Redesigning a minibinder against a bacterial methyltransferase

The target is a putative methyltransferase from bacteria.

Target sequence: MKPLSAPIPTPSTTLTRGRDANEAVAPSSGPALLTPFDVRAYHEALAARGLARQGTSPRVYCHTGLVDRLPPPGTPGPELRERMRDSQEAMLAELARAMGPFPDGGEVLDMGSVLGGSALYWAQEHRARVTAMVTVPTHLEQVRRFVHEAGMGAHVQVRQCTGEPPRTRECYDAVIAVENTCALPRSEWLRGVHARLKPGGMLAIADCFWVRPNAVHPSENAWSRHLGSVNAFLADAREAGLELEAHDDVSARAVGFWTLSSELRVHEHLARAPTDAHSLRAALNAVRAESRREHLWLQQGLLDGGLEYALLVLRREG

Starting minibinder sequence: GKERRRRFRKEALEIIKEQIEELVKEVKKILKKNGSINPEDFYYLRRFLDFILILVAYVIKKLEER

Folding the sequences together gives this model.
């Protein structure tokens, strides 16, 4: 029996909780009126955070993790980093379970790994042959270095995402996209995925989706303004010839990740602050403001059902 | 030296006190609503506890450095 964190029961939805989270405004308008998503800037920010936390290891993860049991409050930074890595691997392990057995040496297109961490996970833990698509050109050399350091050069190819799909058709057993659905017109992307999968191949998704778009207004630089809904995504997928095979709602298990992230941010701000009262107060105020914009709304949305962190497995029909 | 360490200790305690006072204020707000705390409240309150405990650990570490 997989334990869930004891402190994550179904929230009481009738109460206004924390003014900051409940003051969050839904995106100002539908997706068609938003500023185009700046994927490079988004990946640059994810990479900077990932390198700061995990850059001494070739497997640098930049995605949300699953946390079944929170560490005690005040856990030291090095232990929190290890718990964060473990949580991020738990997410990938859960997605792998939803996908079912990998064919040994199966061809995988990995989208959204940013610094190649999940690509290395699929290659090392599931013996996949991985093509890792890297969005930020300056990250290419870094990812190739990490692949080399991990000893996986024969199993992982690193390619620049050029905006056009590869011309090869039907060459992948799986396309895996962790936290990558906010980046594009989904209909077009899904048709591209279908074309690249072998008949019977699968698309695996781990991502956050809106359930109630009016629940929260994230920071201007947050990817959350470009989230879609599961229903809209599945409708577009069906039109592209991809049928839903598995849908797991892991929202309750993702809540604790944002507690880990918040605790690490406190450590990070304090480590940089000069040792005087003014600087310490400024660091704590900065962490609190950041937590209100990013961590609190994510936890609130996942707890109250305004957001869903979903694992989706879709199959190419023919 | 000794005077710098004493001043840092006092100032750090004042900051910790401020954080504890904020936590108490937040608990009072929650209690005023309906006299109960629900699961969302515990995640919210934990954030204040995390801030306080990590700050205390940081201060202890800085006071032990020579």
């Amino acid at each position: 029996m997989k334990p869930l964190s004891a402190p994550i029961p179904t929230p009481s939805t009738t109460l206004t909780r924390g003014r900051d989270a409940n003051e969050a405004v839904a995106p100002s308008s539908g997706p068609a009126l938003l500023t185009p998503f700046d994927v490079r800037a988004y990946h640059e920010a994810l990479a900077a955070r990932g390198l700061a936390r995990q850059g001494t290891s070739p497997r640098v993860y930049c995605h949300t993790g699953l946390v079944d049991r929170l560490p005690p409050p005040g856990t030291p930074g090095p232990e929190l980093r290890e718990r964060m890595r473990d949580s991020q691997e738990a997410m990938l392990a859960e997605l792998a379970r939803a996908m079912g057995p990998f064919p040994d040496g199966g061809e995988v297109l990995d989208m959204g790994s940013v610094l190649g961490g999940s690509a290395l996970y699929w290659a090392q833990e599931h013996r996949a042959r991985v093509t890792a698509m890297v969005t930020v050109p300056t990250h290419l050399e870094q990812v190739r270095r990490f692949v080399h350091e991990a000893g996986m050069g024969a199993h992982v190819q690193v390619r620049q995402c050029t905006g056009e799909p590869p011309r090869t058709r039907e060459c992948y057993d799986a396309v895996i996209a962790v936290e990558n659905t906010c980046a594009l017109p989904r209909s077009e992307w899904l048709r591209g995925v279908h074309a690249r999968l072998k008949p019977g191949g699968m698309l695996a998704i781990a991502d956050c989706f809106w359930v109630r778009p009016n629940a929260v207004h994230p920071s201007e630089n947050a990817w959350s303004r470009h989230l879609g809904s599961v229903n809209a995504f599945l409708a577009d997928a069906r039109e592209a010839g991809l049928e839903l095979e598995a849908h797991d709602d892991v929202s309750a298990r993702a809540v604790g990740f944002w507690t880990l992230s918040s605790e690490l941010r406190v450590h990070e701000h304090l480590a940089r602050a000069p040792t005087d009262a003014h600087s310490l107060r400024a660091a704590l105020n900065a962490v609190r403001a950041e937590s209100r914009r990013e961590h609190l709304w994510l936890q609130q949305g996942l707890l109250d059902g305004g957001l869903e962190y979903a694992l989706l497995v879709l199959r190419r029909e023919g | 030296g000794k005077e710098r360490r004493r001043r840092f200790r006092k100032e750090a305690l004042e900051i910790i006190k401020e954080q504890i006072e904020e936590l108490v204020k937040e608990v009072k707000k929650i209690l005023k609503k309906n006299g109960s705390i629900n699961p969302e409240d515990f995640y919210y309150l934990r954030r204040f506890l995390d801030f306080i405990l990590i700050l205390v650990a940081y201060v202890i570490k800085k006071l032990e450095e020579r």

Every structure and binding outcome described here is a computed prediction, and none has been checked by experiment.

The first variant, I54W, changes the binder's second helix and is predicted to impair binding severely. In the starting design, Ile54 rests against Glu263, Val266 and His267 on a helix of the target. With tryptophan there, the binder can no longer be placed on the target with any confidence. The likely reason is size: a large, rigid double ring needs much more room than isoleucine, and this spot may not have it. The swap is dropped.

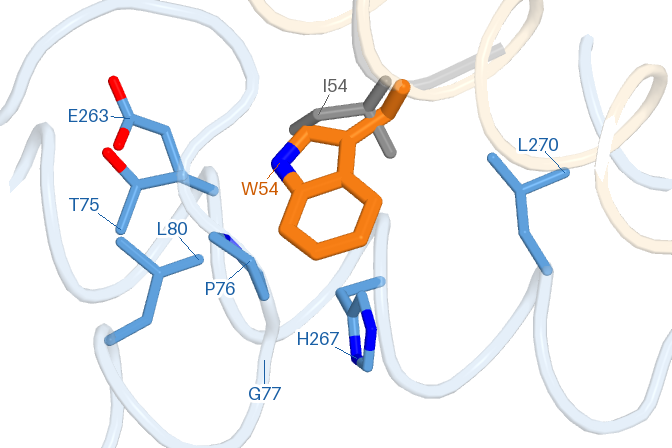
The I54W swap near target residues Glu263, His267 and Leu270, with the old side chain in gray, the new one in orange and the target's residues in blue. Throughout, dashed lines are the polar contacts of just the one model drawn; some don't hold up in repeat predictions, and the text doesn't count them.

Next come F8K and Q19A together, both in the first helix, and the predicted effect is negative. The binder's Phe8 lies against the target's Thr275 and Leu280, while its Gln19 forms a hydrogen bond with the target's Arg288. Lysine puts a charge where an aromatic ring covered a leucine, and alanine has no side-chain group that can hydrogen bond. The variant has no reliable bound structure, and either swap could be responsible. Neither is kept.

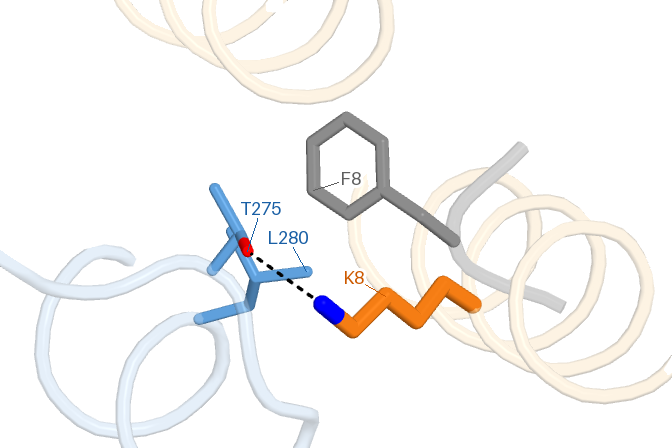
The F8K swap, shown with target residues Thr275 and Leu280.

K62Y, near the end of the second helix, leaves predicted binding essentially unchanged. Lys62 only grazes Thr275 in a target loop, whereas tyrosine settles against it more fully. That added contact seems to count for little, perhaps because it lies at the edge of the interface. The starting sequence remains the best design so far.

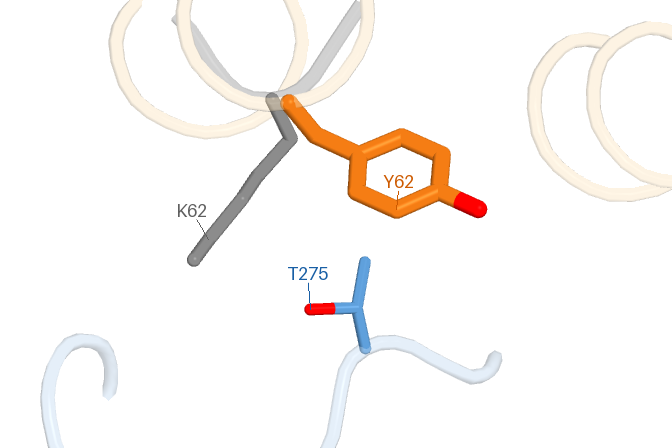
The K62Y swap beside the target's Thr275.

With E18R, the predicted effect is strongly negative. Glu18, in the binder's first helix, forms a salt bridge with the target's Arg281. Arginine reverses the charge, and no dependable binding arrangement emerges. An attraction has probably become a repulsion between two positive side chains, so the glutamate stays.

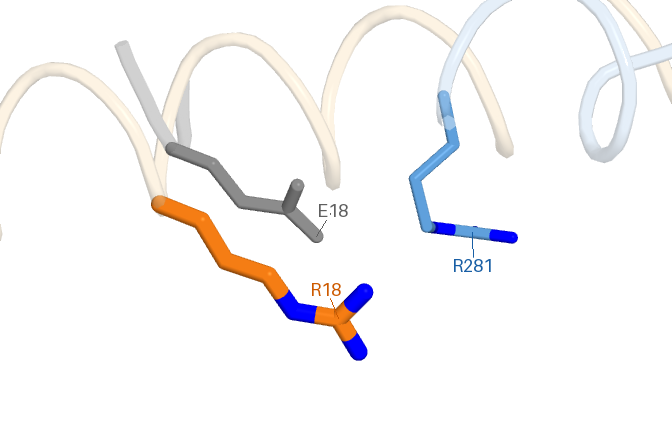
The E18R swap and the target's Arg281.

The pair I15P and K33I, both in the first helix, is predicted to impair binding greatly. The binder's Ile15 nestles against Ala277, Leu280 and Arg281 of the target, while Lys33 makes no lasting contact. How the variant would sit on the target is uncertain. Proline is the natural suspect, since it removes much of a hydrophobic side chain and interrupts a helix's backbone hydrogen bonds, but the two swaps are not tested apart. Both are discarded.

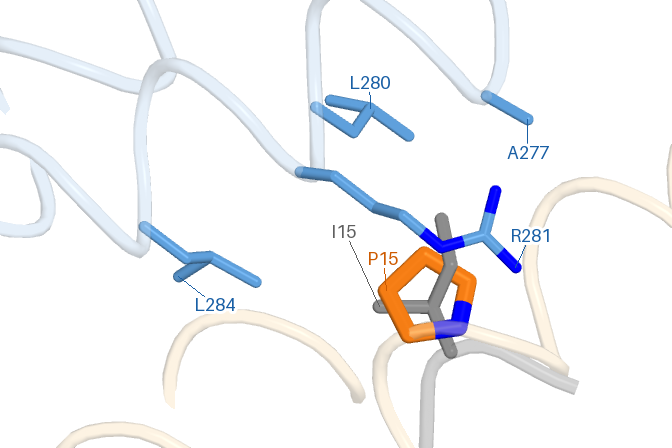
The I15P swap, with the variant laid onto the earlier design's pose near target residues Ala277, Leu280, Arg281 and Leu284.

E40Y, at the start of the second helix, is predicted to improve binding. Glu40 lies against the target's Leu303, a hydrophobic neighbor with nothing to offer a negative charge. Tyrosine instead meets Leu296 and Gln300. A broad ring with a polar tip plausibly suits this mix of greasy and polar surface better than a carboxylate does. The variant becomes the best design so far, and Tyr40 is carried forward.

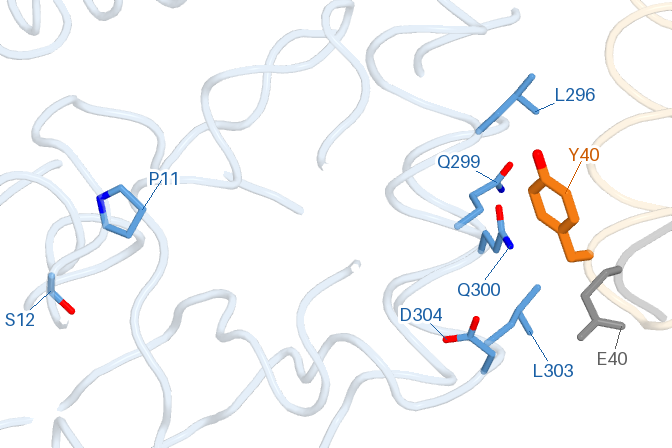
The E40Y swap among target residues Leu296, Gln299, Gln300 and Leu303.

Two first-helix swaps follow, I15K and E22K, and their predicted effect is sharply negative. Ile15 is the binder's hydrophobic contact with Ala277, Leu280 and Arg281, and Glu22 just brushes the target's Arg288. The variant yields no trustworthy complex. Each new lysine would bring a positive charge close to a target arginine, which could explain the result and echoes E18R, though the blame cannot be divided between them. Neither swap goes forward.

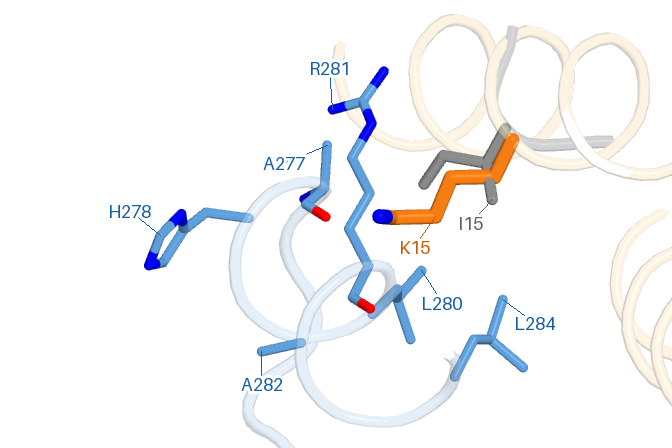
The I15K swap, with the variant laid onto the earlier design's pose beside target residues Ala277, Leu280, Arg281 and Leu284.

E18D makes no appreciable difference to predicted binding. Aspartate is one carbon shorter than glutamate, yet it still forms the salt bridge with the target's Arg281. Taken with E18R, this suggests that the negative charge matters more here than the exact reach of the side chain. The best design so far keeps Glu18.

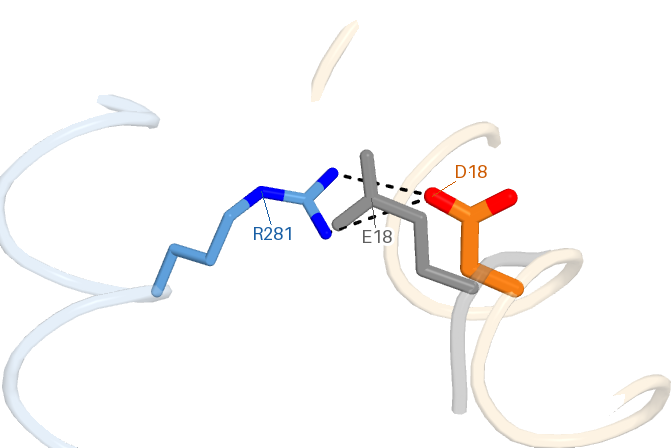
The E18D swap opposite the target's Arg281.

In the second helix, R46I is predicted to impair binding heavily. Arg46 does several jobs: it lies along the target's Leu70, Pro73 and Thr259, donates a hydrogen bond to the backbone of Pro71, and forms a salt bridge with Glu263. Isoleucine, short and nonpolar, manages only a faint touch on Leu70.

Other binder contacts change too. Arg47 trades its hydrogen bond with Ser291 for one with Ser262 and leaves His295, Leu49 loses Pro73, and Leu55 gains Leu280. Arginine's length and charge appear to be what let position 46 span a target loop and a target helix, and it is retained.

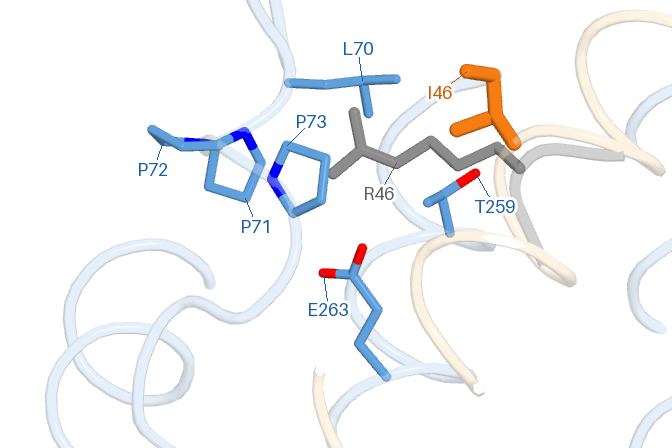
The R46I swap with target residues Leu70, Pro71, Pro73, Thr259 and Glu263.

For I54V, the predicted effect is positive. In the best design so far, Ile54 touches the target's Gly74 as well as Glu263, Val266 and His267. Valine, one carbon smaller, keeps the helix contacts and lets go of Gly74, while the binder's Tyr40 slips off Leu296. Lost contacts do not by themselves explain a gain, but in light of I54W, a smaller side chain may let the binder seat more comfortably in a tight space. Val54 joins Tyr40 in the best design so far.

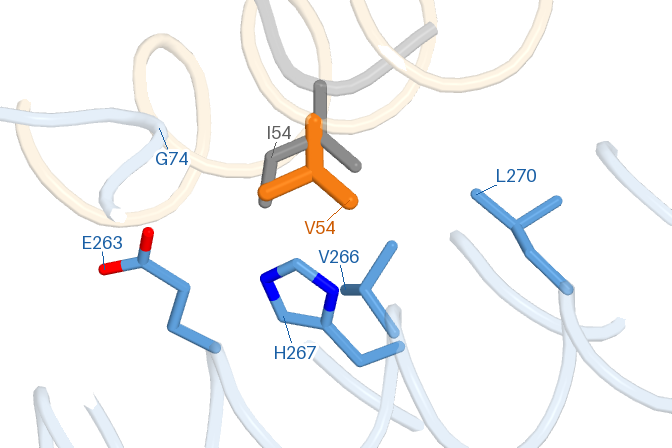
The I54V swap amid target residues Gly74, Glu263, Val266 and His267.

Combining I20T in the first helix with F48Q in the second is predicted to improve binding. Position 20 has no persistent contact with the target as either isoleucine or threonine. Phe48 leans on the target's Arg292, whereas Gln48 forms a hydrogen bond with Arg288. An amide is a good partner for arginine, so the new bond is a plausible source of the gain, but an indirect effect of Thr20 cannot be excluded. Both swaps enter the best design so far.

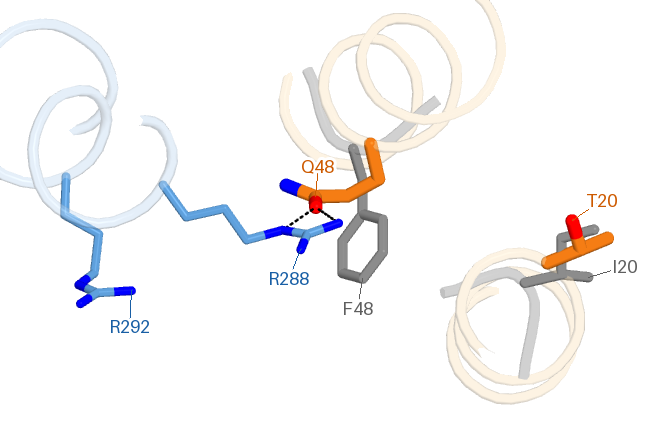
The variant carrying F48Q and I20T, shown with target residues Arg288 and Arg292.

D50Q, in the middle of the second helix, has a large negative predicted effect. The binder's Asp50 sits against the target's Glu263, two negative charges close together, so a neutral replacement looks attractive on paper. Gln50 keeps that contact and adds a hydrogen bond to the backbone of Gly74. Elsewhere, the binder's Tyr40 picks up Leu296 and Gln299, but Phe8 loses Asp276, Pro39 loses Leu303 and Tyr43 loses Gln299.

These contacts do not clearly account for so large a drop. The longer side chain may nudge the binder out of position, or Asp50 may help hold the binder's own Arg46 in place one turn away. The aspartate stays.

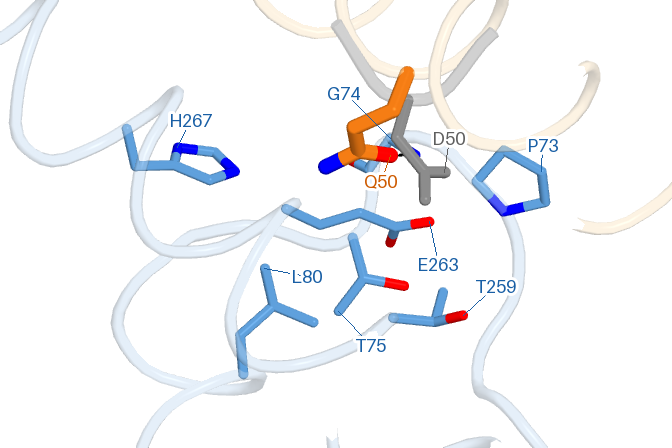
The D50Q swap near target residues Pro73, Gly74, Thr259 and Glu263.

V54F is predicted to impair binding by a wide margin. Phenylalanine keeps valine's contacts with the target's Glu263, Val266 and His267 and reaches Gly74 as well. The binder's Asp50 gains contact with Pro73 and a hydrogen bond to the Gly74 backbone, and Tyr40 regains Leu296. More contact is not necessarily a better fit: valine outperforms isoleucine here and both aromatic residues fare poorly, which points to crowding. Val54 is kept.

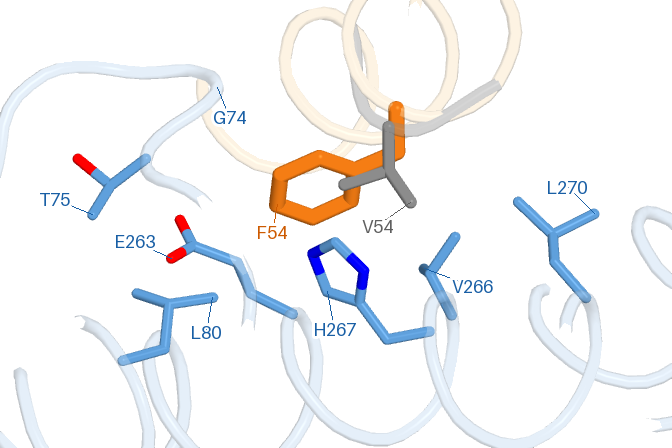
The V54F swap against target residues Gly74, Glu263, Val266 and His267.

With Q19E, in the first helix, predicted binding stays about level. Gln19 rests on the target's Leu284 and hydrogen bonds to Arg288. Glutamate, nearly the same shape, keeps the Leu284 contact and turns the hydrogen bond into a salt bridge. The extra attraction may be offset by the cost of drawing a charged group away from water. The swap is not adopted.

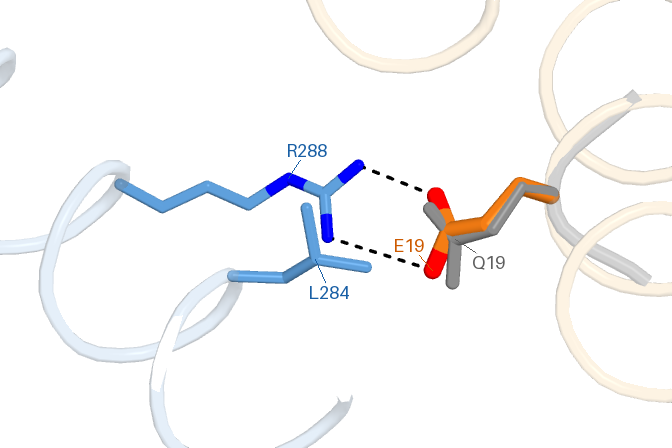
The Q19E swap with target residues Leu284 and Arg288.

The best design overall carries I20T, E40Y, F48Q and I54V. It is predicted to bind far better than the starting design, and its interface is modelled with confidence.

Final sequence: GKERRRRFRKEALEIIKEQTEELVKEVKKILKKNGSINPYDFYYLRRQLDFILVLVAYVIKKLEER

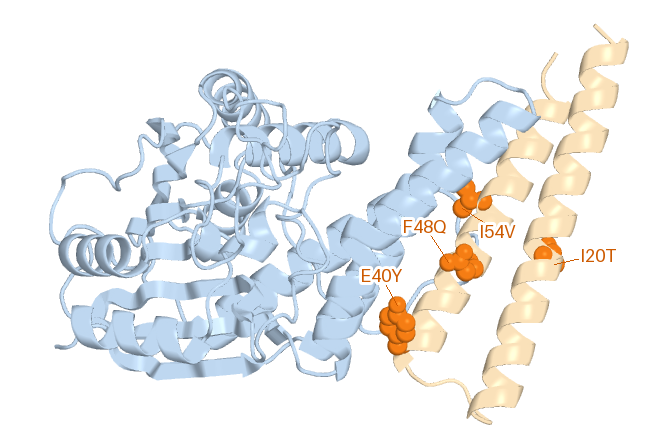
The whole final complex, with the target in pale blue, the binder in pale orange and the side chains that differ from the start as orange spheres.

For this target, the predictions favor a binder whose second helix supplies most of the interface. They call for a long, positive arginine at binder position 46 to reach the Pro71 backbone and Glu263, a small hydrophobic valine at 54, and tyrosine over glutamate at 40. Aspartate is preferred to glutamine at 50 despite its like-charged neighbor, and glutamine at 48 is supported only together with Thr20. The binder's Tyr43, Arg47, Phe51, Leu53 and Tyr58 also line the modelled interface, though no variant tests them.

On the first helix, the predictions favor an acidic residue at 18 to meet the target's Arg281, and accept either glutamine or glutamate at 19 facing Arg288. Hydrophobic Phe8 and Ile15 look worth keeping, although the evidence comes only from paired swaps. The changes to avoid are aromatic bulk at 54, a short nonpolar residue at 46, positive charge facing the target's arginines and, probably, proline within the contacting stretch of this helix.